# Minibinder mutations against an EthD domain-containing protein

The target was a bacterial EthD domain-containing protein.

Target sequence: MVKLIAFLKRKPDMTMEEFKQRWVYEHTKLSSQLPGLKGYRINIALPEQENDQPPIYDGTAELWWDSLEAMQASFASQIGKDAGADADLFADVRIHLYTEEYNIVPGPGEPPVITRS

Starting binder sequence: KSYDLEAIGPVITVASLSEQHELNDLKRQARDAKAAGDTAGYRRAKKQFDELYAKLDARFERLVARHEGRQ

Predicted complex (target, then binder):
């Protein structure tokens, strides 16, 4: 399983609240339909950062697929093209980091890794 | 060929991390040059953007063809 971490910075003429609304509640109506998607989370940067500095990115998305190939196929689909084009309407900067995730301590409310076989 | 500075959507998905940073930097450079009235700076940044975009667009089209051809 692979996880994409997408780092986003909003367009200069958007407030953080406009960005959050557009991304979390509007864009996700389309991007949640990405083929083969196994998980999807969005994180919005808190205003409180180290040394009272503004956040470098306004948020991240975490998206899971079974493999890098499945992720590439998803982005090559029509929904993938449309989601990318839609993101261009509200994101000024986008950086995609492909990751192999290691779960050291399960997050709050996460299901057991193995519950049965 | 000329591309839209604001439409980096699908091509970023086939770009290396270095290429992603370069694409975002060229977009910012072109915007800043235009706002400053720097016509030469704008043309230079836009040309580099279009060249990088064309490379990535060809890469993306190969990805699309590969997945369509698996049918």

All structures and outcomes here came from computed predictions of the interface, not from measurements.

## 1. L63->Y

The L63->Y mutant looked like a worse binder than the starting design in the prediction. On the binder's second helix, L63 had rested against target Q72 and A76. Tyrosine may have been too bulky there, but the mutant could not be placed reliably enough to tell.

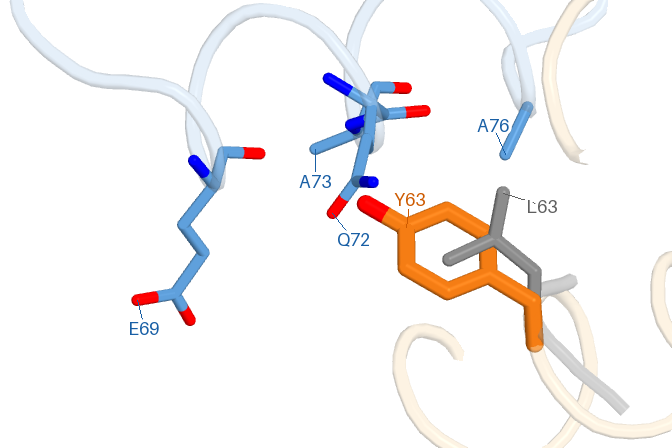
L63->Y beside target E69, Q72, A73 and A76, with the old side chain gray, the new one orange and target residues blue. In every panel, a dashed line is a polar contact in that particular model; the text goes by what most predictions agree on, which may be fewer bonds.

## 2. Q20->H and N24->I

Together, Q20->H and N24->I were predicted to make binding weaker. In the binder's first helix, Q20 had hydrogen-bonded to the backbone of target H96, while N24 had bonded to that of R94 and touched V93. The new pose was uncertain. Losing amides suited to an exposed strand backbone may have hurt, though neither mutation was tested alone.

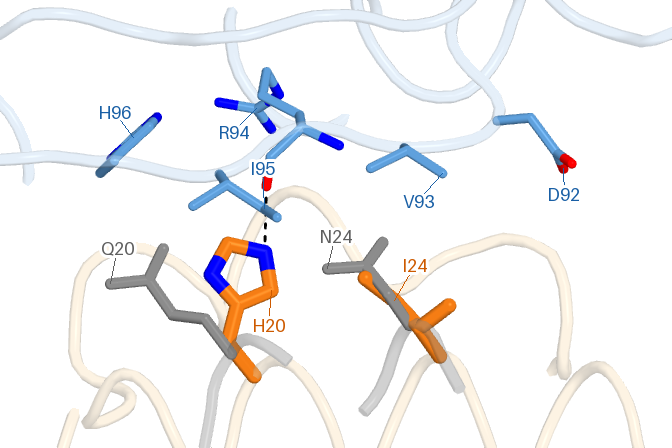
Q20->H and N24->I along target residues D92 to H96.

## 3. R66->K

What R66->K produced was tighter predicted binding. Neither side chain at this second-helix position kept a steady hold on the target. Binder V64 gained packing against target K81, but the contacts did not reveal how the swap helped. R66->K was carried forward.

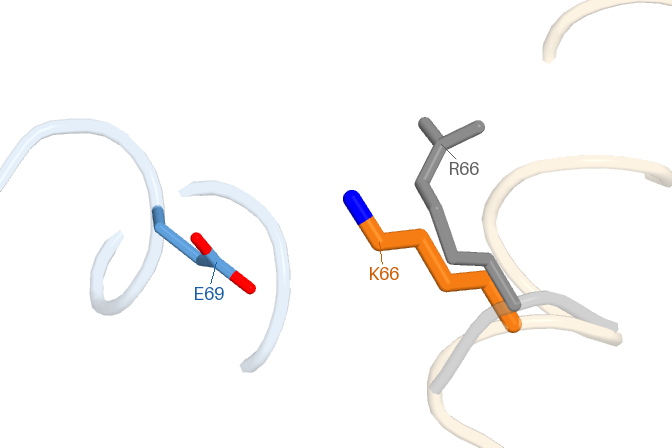
R66->K with target E69.

## 4. G41->T

With G41->T, the computed affinity stayed about where it was. This second-helix position made no lasting target contact as glycine or threonine, and the mutation was not kept.

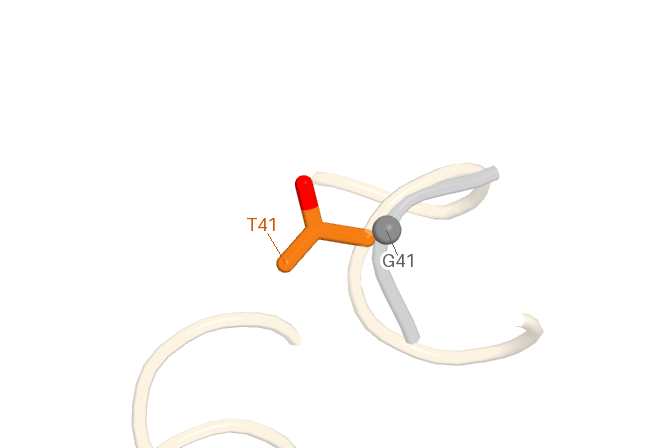
G41->T, with no target residue near enough to draw.

## 5. I8->V and H21->F

The mutant with I8->V and H21->F was modelled as a far worse binder than the best design so far. Binder loop residue I8 had made a backbone hydrogen bond to target D88, and H21 in the first helix had leaned on target I95. No dependable pose emerged, and this mutant alone could not separate the two effects.

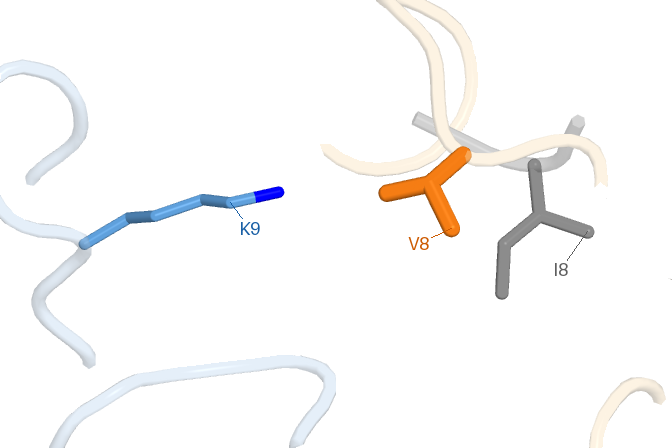
I8->V near target K9, with the old binder laid onto the new pose.

## 6. H21->F

By itself, H21->F was predicted to make binding far weaker. The binder again lacked a trustworthy placement, so this mutation was enough to account for the previous result. Phenylalanine would ordinarily suit a hydrophobic partner such as target I95, and the contacts left the loss unexplained.

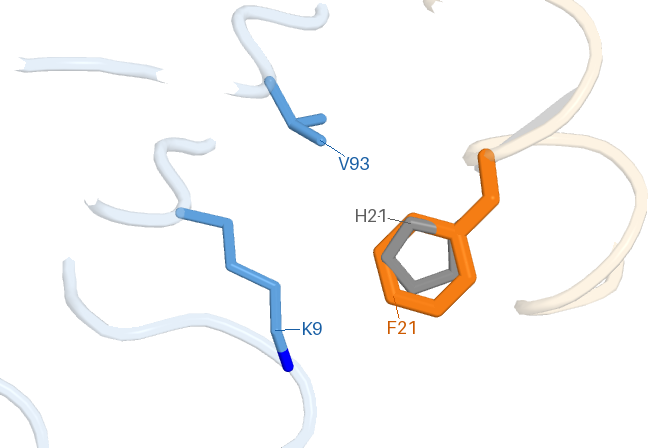
H21->F near target K9 and V93, with the old binder laid onto the new pose.

## 7. G9->F

What G9->F produced was essentially unaltered predicted binding. This binder loop position kept its backbone hydrogen bond to target D88, and the new ring lay against F75, G80, K81, G84 and R94. However, binder F60 lost its packing with target A76, as did binder V64 with target K81. The gains and losses may have cancelled, and glycine stayed.

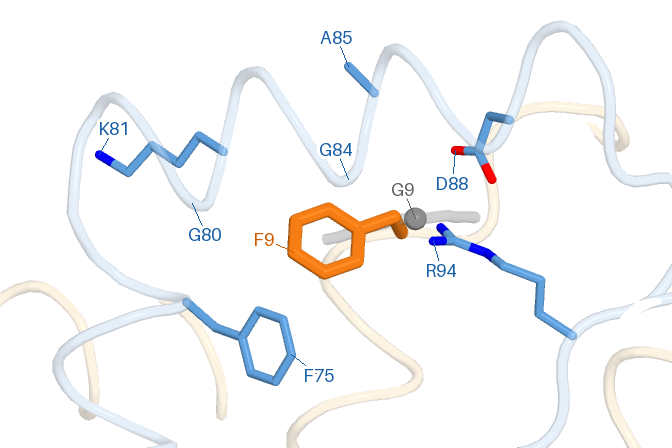
G9->F among target F75, G80, K81, G84, D88 and R94.

## 8. K27->H

With K27->H, the expected affinity hardly moved. Histidine at this first-helix position preserved the hydrogen bond to the backbone of target D92 and packed against that residue. It gave up lysine's salt bridge to D92, but also its like-charge approach to target K11. Binder R28 then paired with D92 while nearing target K9, perhaps recreating the same balance of attraction and repulsion. K27 was retained.

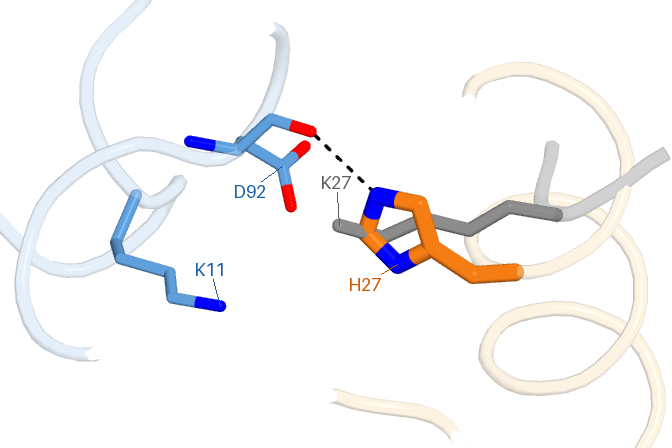
K27->H beside target K11 and D92.

## 9. G9->F and F60->R

The mutant combining G9->F and F60->R looked, in the prediction, like a worse binder than the best design so far. Binder F9 still bonded to target D88 and touched F75, G84, R94 and H96. In the second helix, F60 had packed against target A76 and K81, whereas R60 found no stable partner. Binder L63 and V64 also lost packing against the target helix. Since G9->F alone was neutral, putting a charge in this hydrophobic patch was the likelier cause.

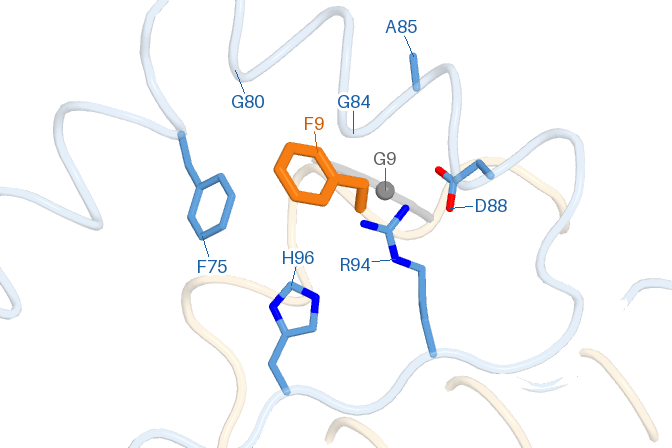
G9->F among target F75, G84, D88, R94 and H96.

## 10. Q20->M and R31->Y

Q20->M with R31->Y was predicted to make binding much weaker. These first-helix mutations removed the amide that bonded to the backbone of target H96 and the charge that paired with target D92. The resulting pose was unreliable, and either loss could have been responsible.

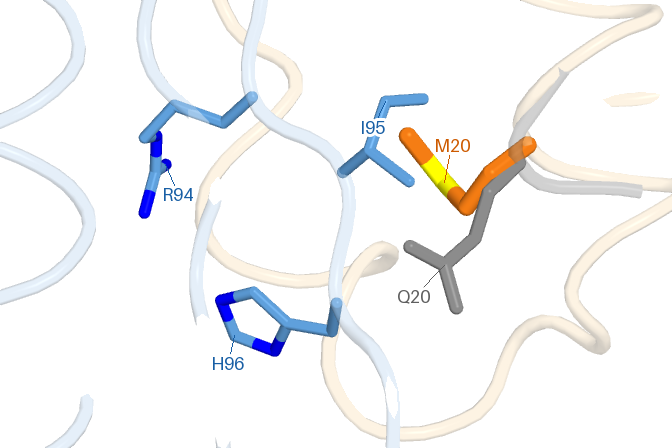
Q20->M beside target R94, I95 and H96.

## 11. L63->Q

L63->Q produced roughly unchanged binding in the model. Glutamine only grazed target Q72 and A76, where leucine had packed, and binder V64 lost contact with target K81. A new salt bridge from binder R70 to target E69 may have compensated. The mutation was not kept.

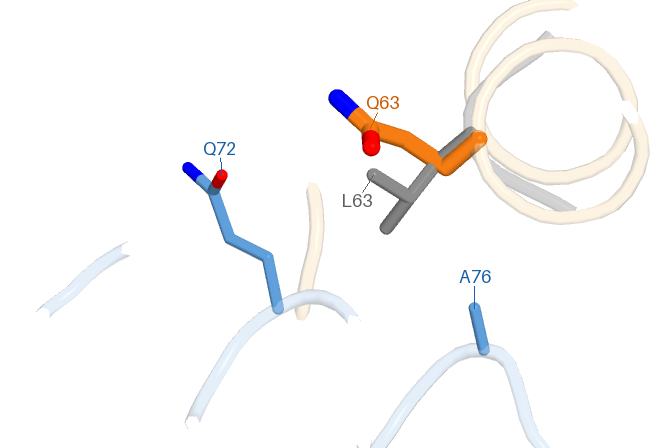
L63->Q facing target Q72 and A76.

## 12. I12->H

With I12->H, the predicted affinity fell. Binder loop residue I12 had packed against target R94. Histidine kept that contact, added a hydrogen bond to the R94 backbone and reached target H96. The contacts did not explain the decline, although partly burying a polar ring may have cost more than the bond returned.

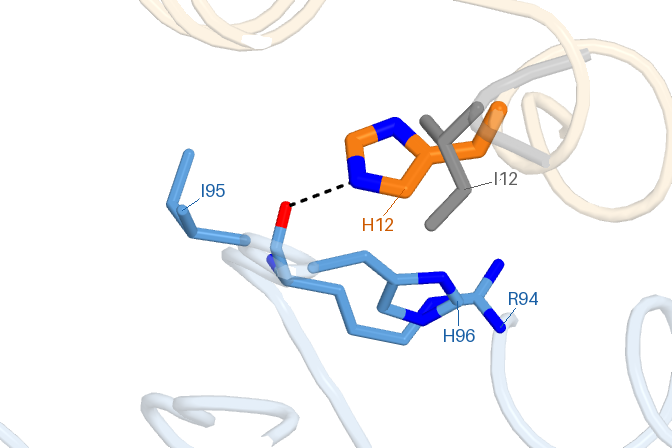
I12->H beside target R94, I95 and H96.

## 13. E6->Q and I12->R

The mutant with E6->Q and I12->R was computed to be a much poorer binder than the best design so far. In the binder's loop, E6 had formed a salt bridge with target K11, despite lying near the like-charged D92. Glutamine removed that charge, while arginine put a positive one where I12 had met target R94. Either could have hurt, but the pose was too uncertain to judge.

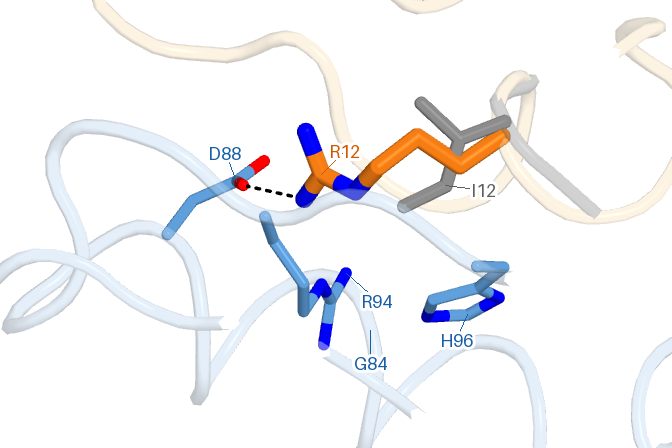
I12->R near target G84, D88, R94 and H96.

## 14. I8->V and N24->F

Together, I8->V and N24->F were predicted to make binding far stronger. Binder V8 kept the backbone hydrogen bond to target D88. Binder F24 gave up asparagine's bond to target R94 but spread across D92, V93, R94 and I95. A flat ring covering this strand was a plausible source of the gain, although neither mutation was isolated. Both were carried forward alongside R66->K.

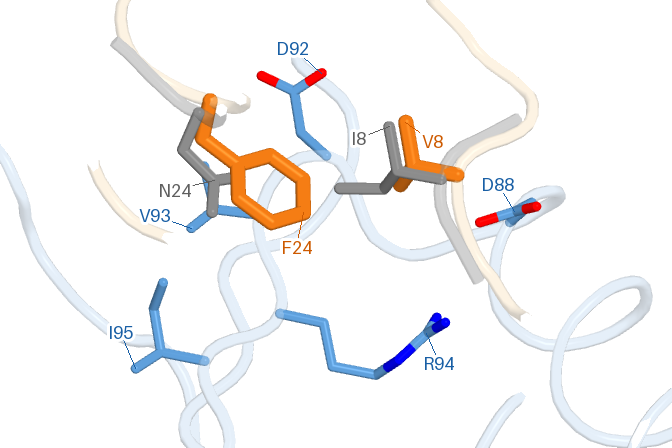
N24->F and I8->V with target D88 and D92 to I95.

## 15. P10->S

What P10->S produced was tighter modelled binding. Proline at this binder loop position had no persistent target contact, whereas serine hydrogen-bonded to the backbone of target G80. Unlike proline, serine can donate hydrogen bonds, which probably gave the loop another anchor. P10->S joined the best design so far.

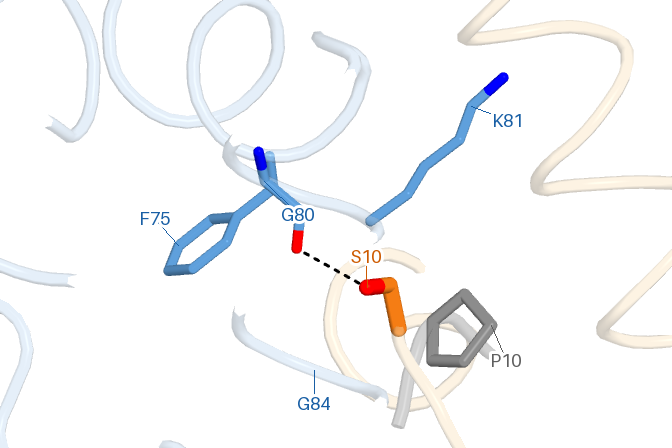
P10->S near target F75, G80, K81 and G84.

## 16. H21->F

With H21->F on this updated binder, the predicted affinity stayed about level. Phenylalanine rested on target I95, as histidine had. The same mutation had been very damaging in mutant 6, so the intervening mutations may have secured the interface enough to tolerate it. H21 was retained.

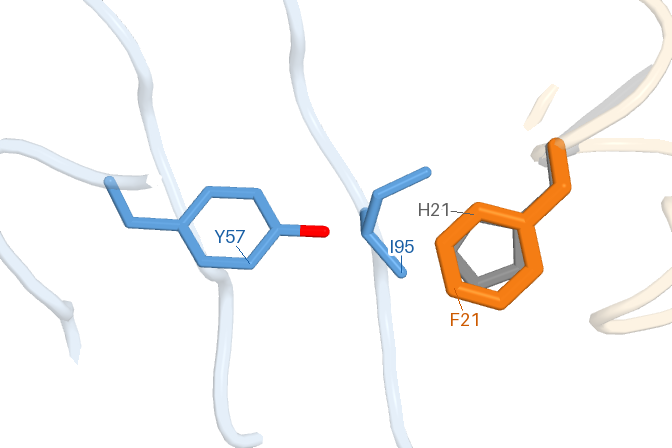
H21->F beside target Y57 and I95.

## The final design

The best design overall came from mutant 15 and carried I8->V, P10->S, N24->F and R66->K. It was predicted to bind far better than the starting design, with a confidently modelled interface.

Final binder sequence: KSYDLEAVGSVITVASLSEQHELFDLKRQARDAKAAGDTAGYRRAKKQFDELYAKLDARFERLVAKHEGRQ

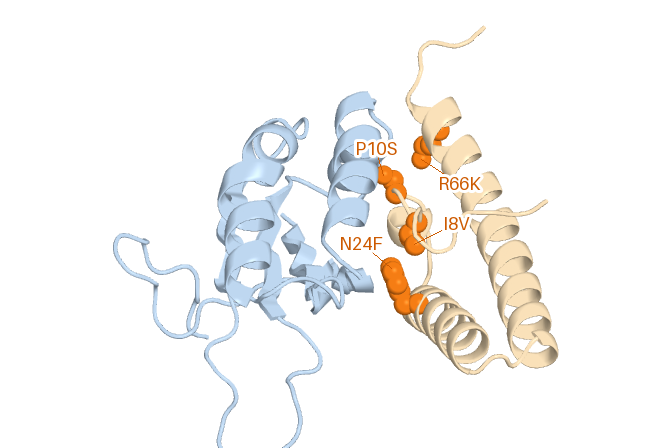
The final complex, with the target pale blue, the binder pale orange and side chains that differ from the start as orange spheres.

## What this target wants from a binder

The predictions favored covering the target strand from D92 to Y98 with both packing and backbone hydrogen bonds. On the binder's first helix, that meant an aromatic ring at 24 (introduced together with V8), glutamine at 20 for target H96, and histidine at 21 against target I95. Positive side chains at binder 27 and 31 paired with target D92, though histidine was tolerated at 27.

In the binder's loop, the favored arrangement had backbone bonds from 8 and 9 to target D88 and from T13 to target Y98. It also had a small hydrogen-bond donor at 10, an aliphatic side chain at 12, and an acid at 6 facing target K11. On the second helix, hydrophobic F60, L63 and V64, together with H67, covered the target's helical surface from Q72 to K81. Lysine was preferred at binder 66 for no clear reason.

The predictions argued against tyrosine at binder 63, histidine at 12 and, from double mutants only, arginine at 12 or 60 and replacement of Q20. Phenylalanine at 21 was neutral at best. Extra contacts, as with binder F9 and H12, did not by themselves improve predicted binding.